Biochemist: The target is a helicase helix-turn-helix domain-containing protein from Paramuricea clavata, possibly just one domain of it. The binder is a nanobody, numbered sequentially along its chain.

Target: MTSVKPNDVHVKGKNIQALKAPYSPNRPSPKKIEAMKIFIKQQLCSFETIARMLNVAIATAEVYTIDGYCSGAPVSYKDLALKLNLGAEDMDVIASQLQKDNDGLRIVQDALKNTYSYNQIRLVLAAMIRGEM

Starting binder: QVQLQESGGGLVQAGGSLRLSCAASGTISSIFNEGWYRQAPGKQREWVAGIFDDGDTFYADFVKGRFTISRDNAKNTVFLQMNSLKPEDTAVYYCNRYEYTPFVVINPWGKGTQVTVSS

In silico complex, binder last:
């Protein structure tokens, strides 16, 4: 299954149209939609609570919530960063790497010596693109 | 590509009402959610209300039942009915529309529509 592949991704407004995903006819699963709704309603809600409410693994609840933010869900990236144990310095480190010429998110992850998960990197990227960071 | 245009703002006295419109043109596909946001001078843009593709609506806590989001699919338009307006509601109001994706999808923000509530 293909991972996130923003190979031509540039941030801080540059090449924003290249960051838009192609049209996708697929709808998210009902559990994924419900995870996003739970998080929107209760932004202090832990991934464990979402996982328990939906009977999914904690890692799955995390993916669903981050996918929602990446898709424009009206939630705070700072709240998500706290839940991902991602401090302000970590976000600055990730942001600095994302501003370089990367050939995809795997390259970003490798350049940061696998210190950060894909979802941590995706969160920072989405926050930058959304103009919130 | 979806293009969004906000309208319906204006100057209104406290306690008054306004109805904002967000007209969309271009290709409409698997929309994840549509929503209203606002930005007051010197503050970050904050979410106000949202409507999912299945019709569920959600509101920020500060709305407290004063605003209602709705959608007219035939006109491809989302509305925000704002009642009992307070001076604190003064802001530029924006709409946005998001498609579901495992990638990051951003529609550029429009110019917005100014809402000014006088005391």
């Amino acid at each position: 299954m293909t991972s996130v592949k923003p190979n031509d991704v540039h941030v801080k407004g540059k090449n924003i149209q290249a960051l838009k995903a192609p049209y996708s006819p697929n709808r998210p699963s009902p559990k994924k939609i419900e995870a996003m709704k739970i998080f929107i309603k209760q932004q202090l809600c832990s991934f464990e609570t979402i996982a328990r409410m939906l009977n999914v693994a904690i890692a799955t609840a995390e993916v669903y919530t981050i996918d929602g933010y990446c898709s424009g869900a009206p939630v705070s990236y700072k709240d998500l960063a706290l839940k991902l144990n991602l401090g302000a310095e970590d976000m600055d480190v990730i942001a600095s790497q994302l501003q370089k010429d990367n050939d995809g998110l795997r390259i970003v992850q490798d350049a940061l010596k696998n210190t950060y998960s894909y979802n941590q990197i995706r969160l920072v990227l989405a926050a930058m693109i959304r103009g919130e960071m | 590509q979806v293009q969004l245009q906000e309208s319906g703002g204006g100057l209104v006295q406290a306690g008054g009402s306004l109805r904002l419109s967000c007209a969309a043109s271009g290709t409409i596909s698997s929309i994840f959610n549509e929503g209203w946001y606002r930005q007051a001078p010197g503050k970050q843009r904050e979410w106000v209300a949202g409507i999912f593709d299945d019709g569920d609506t959600f509101y920020a806590d500060f709305v407290k039942g004063r605003f209602t989001i709705s959608r007219d699919n035939a006109k491809n338009t989302v509305f925000l009915q704002m009642n009992s307006l307070k001076p604190e509601d003064t802001a530029v109001y924006y709409c946005n529309r998001y498609e579901y994706t495992p990638f990051v999808v951003i529609n550029p923000w429009g110019k917005g529509t100014q809402v000014t509530v006088s005391s």

Where does the nanobody sit?

Structural biologist: On a patch of helices and loops. Its CDR2 meets the target helix bearing Ile33, Lys37, Ile40 and Lys41, while CDR3 reaches target Pro28, Cys70, Gly72 and Ile129. Framework Trp47 rests on target Pro74. Every structure and binding outcome here is a prediction, with no measurement behind it.

Biochemist: The starting design is our running best. Does p.Ile31Tyr, in CDR1, make a better binder?

Structural biologist: No, they're predicted to be on par. Neither side chain keeps a steady contact with the target, so the added ring seems to have nothing to work with. The mutation is not kept.

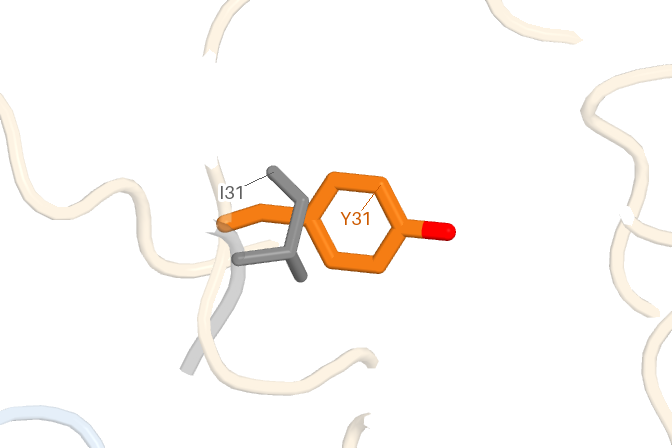
Close-up of p.Ile31Tyr, with the old side chain gray and the new one orange; target residues, blue in these views, are too distant to appear. These views use one predicted model apiece and draw its polar contacts as dashes; the description keeps to bonds found in a majority of the models.

Biochemist: Should I expect p.Ser29Ala, also in CDR1, to leave binding intact or change it?

Structural biologist: Expect it to stay intact. Serine and alanine both lack a lasting hold on the target, so removing the hydroxyl breaks no interface bond. The starting design stays.

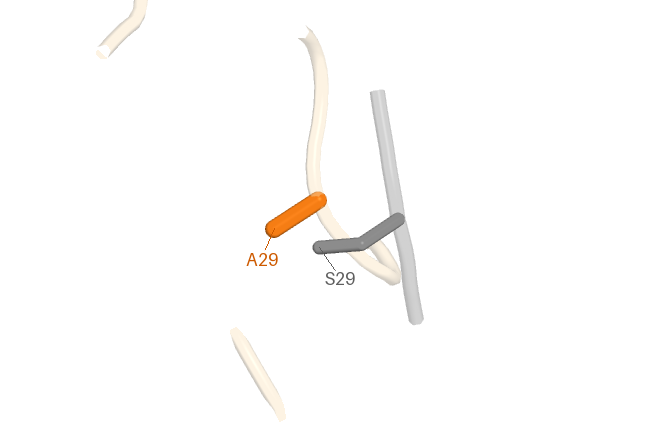
Close-up of p.Ser29Ala, with no target residue near enough to draw.

Biochemist: With p.Phe52Gln in CDR2, does the binder become less sticky?

Structural biologist: Yes, far less sticky in the prediction. Phe52 lies against target Ile33, Lys37 and Ile40, a largely greasy surface, since lysine has a hydrocarbon stem. With glutamine, no reliable binding arrangement emerges. A polar amide is probably a poor cover for that patch.

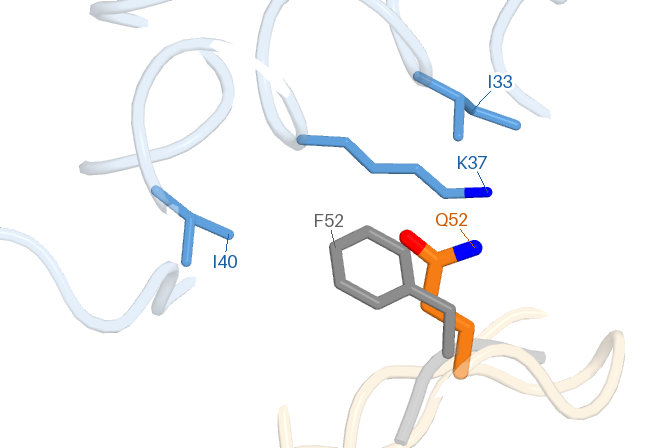
The p.Phe52Gln mutant laid onto the earlier pose, beside target Ile33, Lys37 and Ile40.

Biochemist: Would p.Phe58Tyr in CDR2, together with p.Tyr98Trp in CDR3, be a step backward?

Structural biologist: No, a large predicted step forward, and this mutant becomes the running best. Phe58 lay against target Lys37, Ile40 and Lys41. Tyr58 contacts target Ile40 and Pro74 and hydrogen-bonds to the Pro74 backbone. Where Tyr98 reached only target Gly72, tryptophan covers the stretch from Ser71 to Pro74.

The binder repositions, and its framework gains hydrogen bonds from Tyr37 to the target Gly72 backbone and between the backbones of Arg45 and target Gly131. A broad ring plausibly suits a loop with such small side chains, but the mutations arrive together, so neither can claim the gain alone.

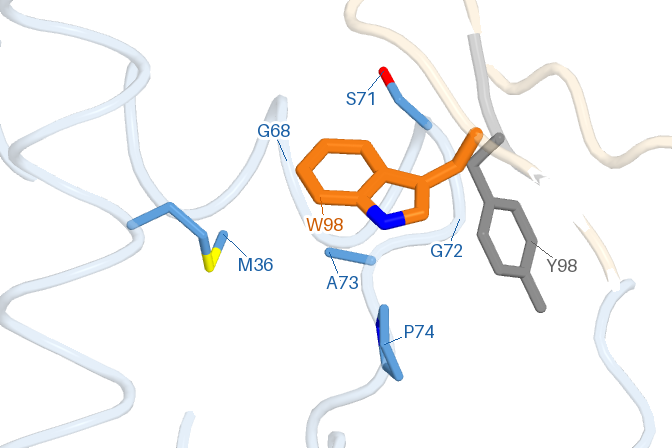
Close-up of p.Tyr98Trp with target Met36, Gly68 and Ser71 through Pro74.

Biochemist: What's the likely effect of p.Pro102Phe in CDR3?

Structural biologist: Likely a loss in binding. Pro102 only grazes target Lys20, and phenylalanine only grazes target Tyr23 and Ser71. Binder Phe103 picks up target Tyr23, but the backbone of binder Thr57 loses its hydrogen bond to target Lys41. Proline may help shape the loop, though the contacts don't settle that.

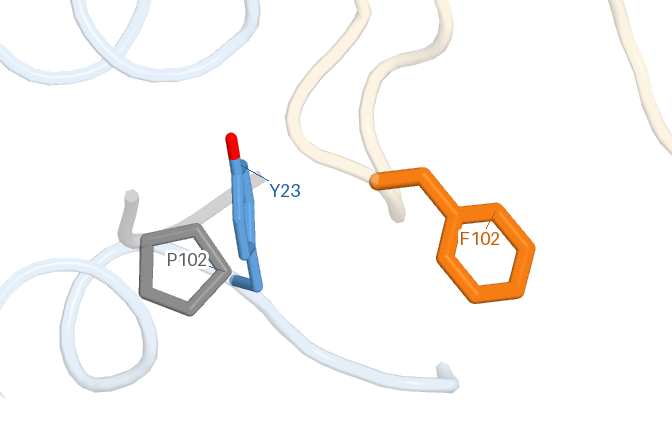
Close-up of p.Pro102Phe near target Tyr23.

Biochemist: Is the p.Phe52Tyr version a better binder than the running best?

Structural biologist: No, it's predicted to be much poorer. Phe52 now sits against target Met36, Lys37 and Ile40, and with tyrosine the complex has no convincing pose. The only addition is a hydroxyl, which may crowd the patch or be buried without a partner.

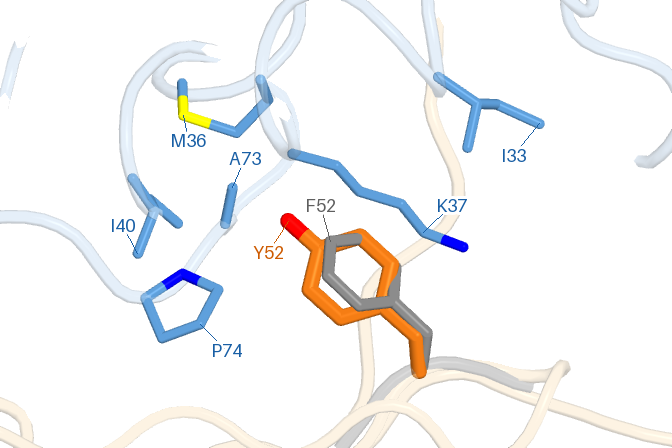
Close-up of p.Phe52Tyr among target Ile33, Met36, Lys37, Ile40, Ala73 and Pro74.

Biochemist: Would p.Tyr58Arg preserve binding or change it?

Structural biologist: Change it, much for the worse, by prediction. Arginine gives up tyrosine's packing on target Ile40 and Pro74 and the backbone hydrogen bond, and lies against target Lys41 instead. The binder shifts and loses the framework bonds to target Gly72 and Gly131. Binder Asp53 and Asp54 form new salt bridges, which apparently cannot replace the ring and its hydroxyl.

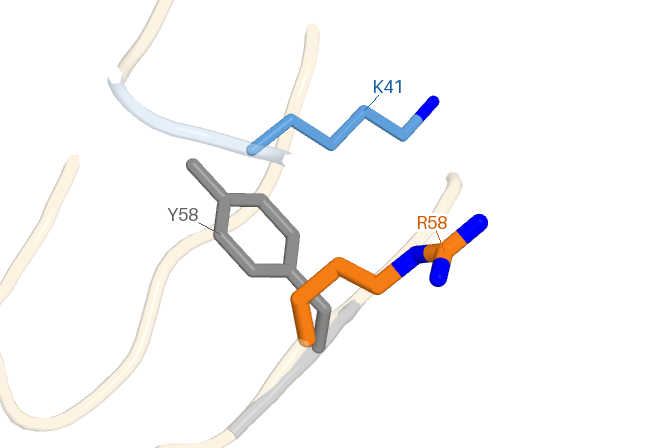
Close-up of p.Tyr58Arg beside target Lys41.

Biochemist: Does p.Phe103Val, in CDR3, make the binder less sticky?

Structural biologist: Yes, it's modelled as less sticky. Phenylalanine rests on target Lys20, which the shorter valine hardly reaches. Farther away, binder Arg45 and Thr57 lose hydrogen bonds and Phe52 leaves target Met36. The cost may therefore reflect how the whole binder sits in this design more than one local contact.

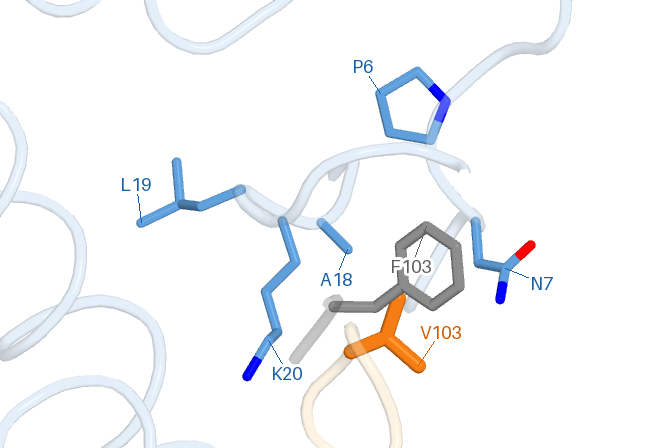
Close-up of p.Phe103Val with target Pro6, Asn7, Ala18, Leu19 and Lys20.

Biochemist: Would p.Gly50Tyr in CDR2 plus p.Thr101Ile in CDR3 be a step backward?

Structural biologist: Yes, predicted binding worsens. Tyr50 presses on target Pro74, which glycine only brushed. Ile101 contacts target Tyr23, but the backbone hydrogen bond that Thr101 made to target Ser71 is gone. The pose moves and the framework lets go of target Gly72, Gly131 and Glu132. Added bulk may displace the binder, though I can't say which mutation is responsible.

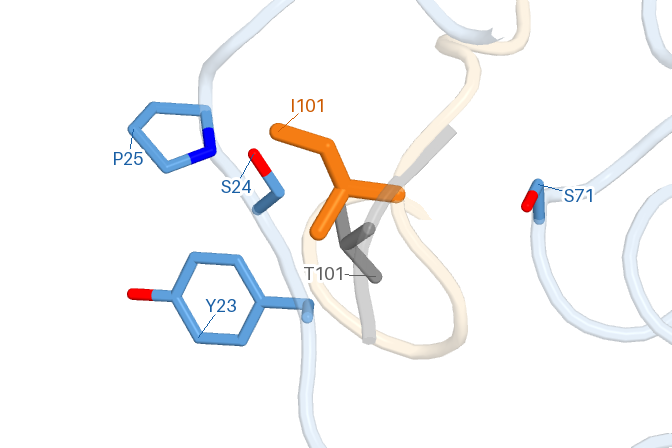
Close-up of p.Thr101Ile with target Tyr23, Ser24, Pro25 and Ser71.

Biochemist: What effect is p.Phe52Leu likely to have?

Structural biologist: Likely no real change. Leucine trades target Met36 and Lys37 for Lys41 while keeping Ile40. As the binder resettles, its Asp54 loses a salt bridge to target Lys37, but the framework finds new hydrogen bonds to target Pro74, Arg130 and Met133. A compact, branched hydrocarbon seems an acceptable substitute here. The running best keeps phenylalanine.

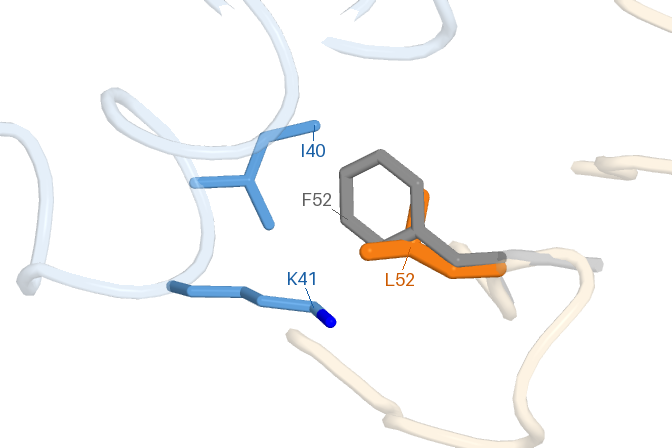
Close-up of p.Phe52Leu beside target Ile40 and Lys41.

Biochemist: Does p.Tyr58His give a better binder than the running best?

Structural biologist: No, a far poorer one in the prediction. Histidine still touches target Ile40 and Pro74 but lacks the hydrogen bond to the Pro74 backbone, and the bonds from binder Thr57 to target Lys41 and binder Tyr100 to the target Tyr64 backbone also go. Together with arginine, this suggests the position needs both tyrosine's ring and the reach of its hydroxyl.

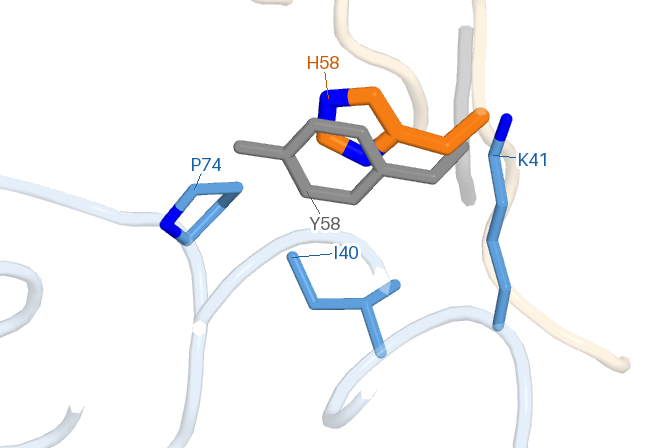
Close-up of p.Tyr58His with target Ile40, Lys41 and Pro74.

Biochemist: Should I expect p.Trp98Leu to leave binding as it is, or change it?

Structural biologist: Expect a large change for the worse. Tryptophan spans target Ser71 through Pro74, whereas leucine reaches only Gly72, as the original tyrosine did. The binder moves, and its framework loses target Gly72, Gly131 and Glu132. I infer that the broad indole both covers the loop and holds the framework in place.

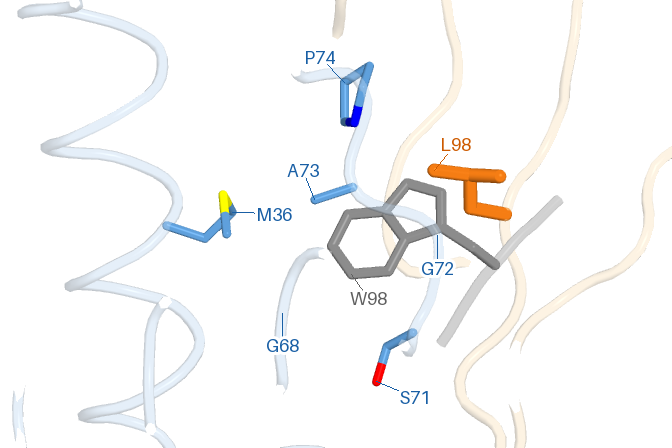
Close-up of p.Trp98Leu with target Met36, Gly68 and Ser71 through Pro74.

Biochemist: With p.Val104Tyr in CDR3, does the binder lose stickiness?

Structural biologist: Yes, it's computed to be less sticky. Valine nestles against target Ala18, Cys70 and Ala126. Tyrosine keeps the last two and reaches target Lys20 and Ile129, but the binder shifts, losing the hydrogen bonds from its Arg45 and Thr57. The ring is probably too large to fit without disturbing the rest.

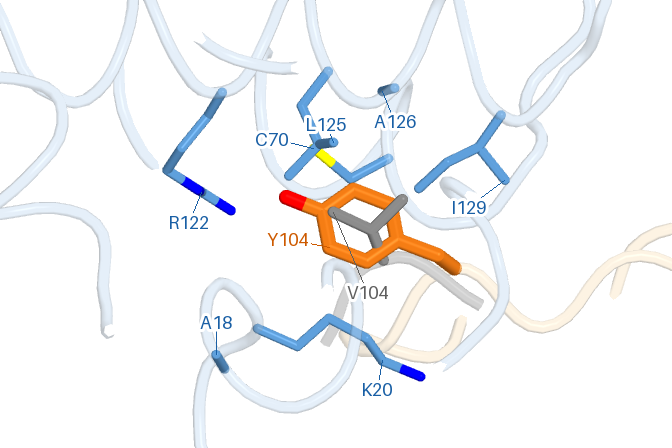
Close-up of p.Val104Tyr with target Ala18, Lys20, Cys70, Arg122, Leu125, Ala126 and Ile129.

Biochemist: Would p.Glu99Gly, in CDR3, set the binder back?

Structural biologist: No, it's a large step forward in the prediction, and the new running best. Glutamate only skims target Ser71, whereas the glycine backbone hydrogen-bonds to it. Binder Val104 gains target Leu125 and Ile106 gains target Ser71, although Trp98 leaves that serine and Tyr100 loses its bond to target Tyr64. Shedding a charged side chain and freeing the backbone may let CDR3 settle more snugly.

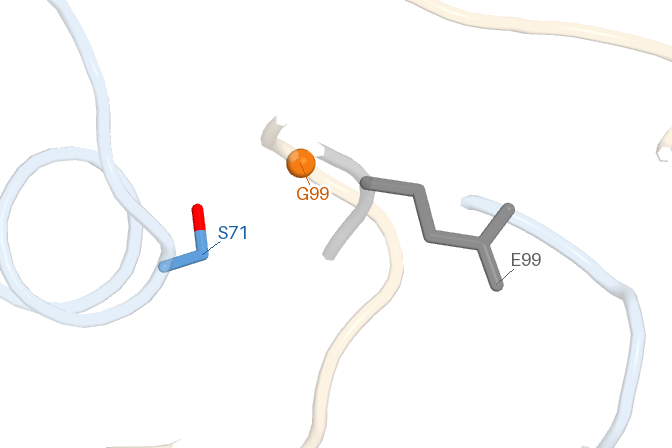
Close-up of p.Glu99Gly beside target Ser71.

Biochemist: What's the likely effect of p.Gly35Ser in CDR1 combined with p.Pro102Leu?

Structural biologist: Likely a large loss in binding. Gly35 lightly touches target Pro74, while serine makes no stable contact. Leu102 brushes target Lys20, where proline now has no regular partner. The pose changes, separating binder Tyr37 from target Gly72 and binder Gln44 from target Glu132 and Met133. The faint contacts at the mutated positions don't explain this, and either mutation could be at fault.

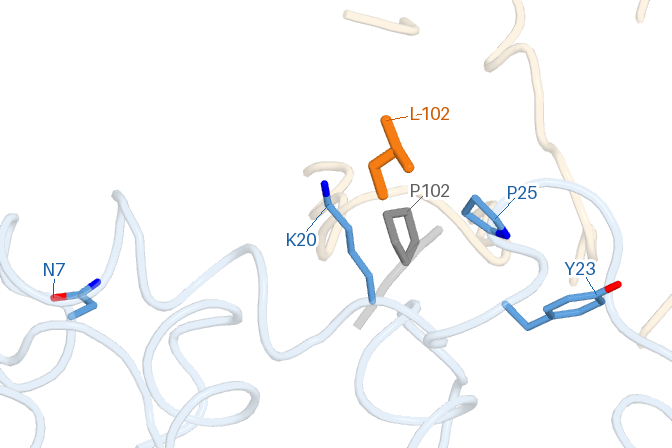
Close-up of p.Pro102Leu with target Asn7, Lys20, Tyr23 and Pro25.

Biochemist: Is the version with p.Tyr100Glu and p.Phe103Glu, both in CDR3, better than the running best?

Structural biologist: No, they're predicted to be level. Tyr100 lies on target Pro28 and Ile33, and Phe103 now on target Leu105. The glutamates merely graze target Asn26 and Lys32, respectively. The binder adjusts, with its Trp98 gaining target Ile33. Both rings seem dispensable in this design, although valine at 103 hurt the earlier one, a difference the contacts leave unexplained. The pair is not kept.

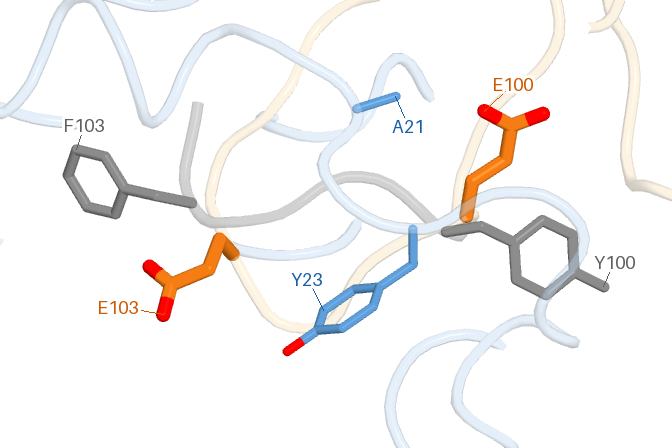
Close-up of p.Tyr100Glu and p.Phe103Glu with target Ala21 and Tyr23.

Biochemist: Would p.Phe52Trp leave binding intact or change it?

Structural biologist: Change it, with a large predicted loss. Phe52 here contacts target Ile33, Met36, Lys37 and Ile40. Tryptophan keeps all but Ile33, yet the binder moves and its framework loses target Gly72, Glu132 and Met133. As with tyrosine, anything larger than phenylalanine appears hard to accommodate.

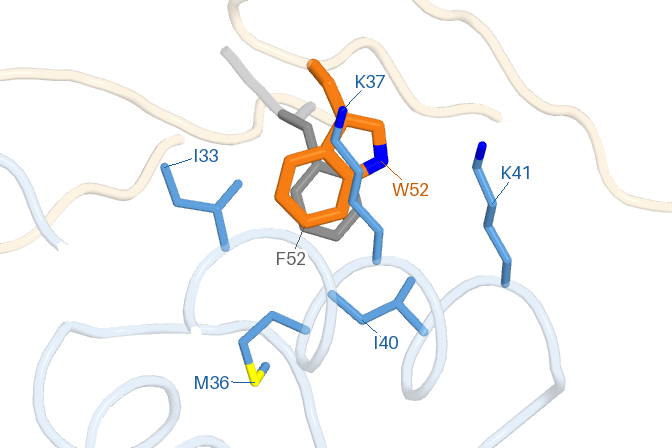
Close-up of p.Phe52Trp with target Ile33, Met36, Lys37, Ile40 and Lys41.

Biochemist: Does the binder become less sticky with p.Phe52Met?

Structural biologist: Yes, much less sticky, as modelled. Of phenylalanine's partners, methionine retains only target Lys37, and the shifted framework again loses target Gly72, Glu132 and Met133. Since leucine was tolerated in the earlier design, being hydrophobic seems insufficient. A flexible, unbranched chain may fill the patch poorly.

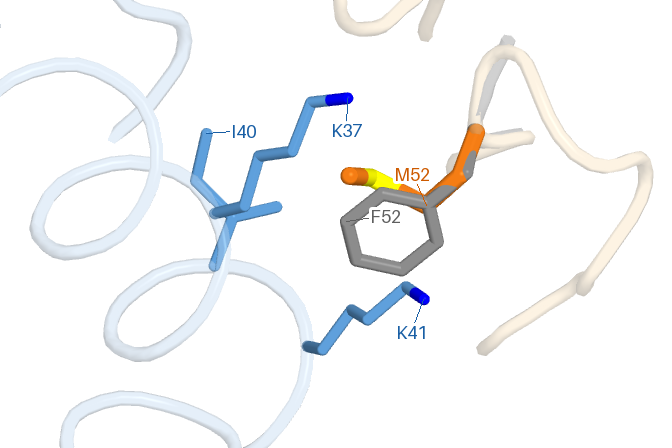
Close-up of p.Phe52Met with target Lys37, Ile40 and Lys41.

Biochemist: Which design comes out best overall?

Structural biologist: The one carrying p.Phe58Tyr, p.Tyr98Trp and p.Glu99Gly. It is predicted to bind far better than the start, with a confidently modelled interface.

Final binder: QVQLQESGGGLVQAGGSLRLSCAASGTISSIFNEGWYRQAPGKQREWVAGIFDDGDTYYADFVKGRFTISRDNAKNTVFLQMNSLKPEDTAVYYCNRWGYTPFVVINPWGKGTQVTVSS

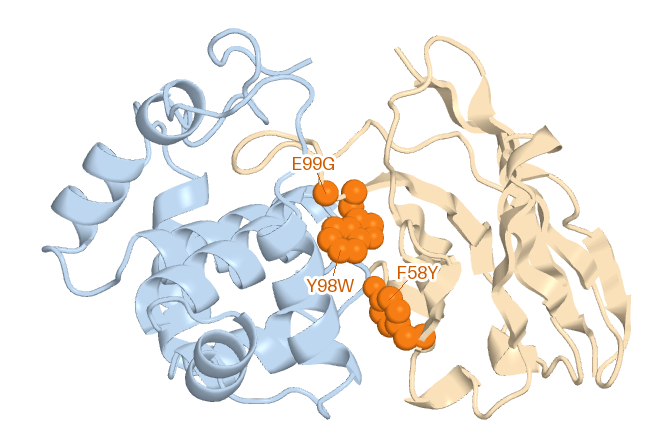
The whole final complex, with the target pale blue, the binder pale orange and the side chains that differ from the start as orange spheres.

Biochemist: So what does this target want from a binder?

Structural biologist: The predictions favor a compact hydrophobe at binder position 52, against the target helix from Ile33 to Ile40: phenylalanine, or perhaps leucine. They favor tyrosine at 58, bonding to the target Pro74 backbone, and tryptophan at 98, covering target Gly72 to Pro74. Glycine suits 99, where the backbone bonds to target Ser71, and a small hydrophobe such as valine suits 104, against target Cys70, Leu125, Ala126 and Ile129.

Around that core, binder Asp54 and Asp56 pair with target Lys37 and Lys41. Framework Tyr37, Gln44, Arg45 and Trp47 hold the target's Gly72 loop and C-terminal tail, and many poorer mutants lose part of that grip. Binder positions 29 and 31 seem to offer little, and the rings at 100 and 103 appear replaceable together in the final design.

The predictions argue against polar, oversized or floppy side chains at 52, arginine or histidine at 58, a smaller residue at 98, and a bulky ring at 102 or 104. They also caution against added bulk that wins a local contact while pulling the framework off the target.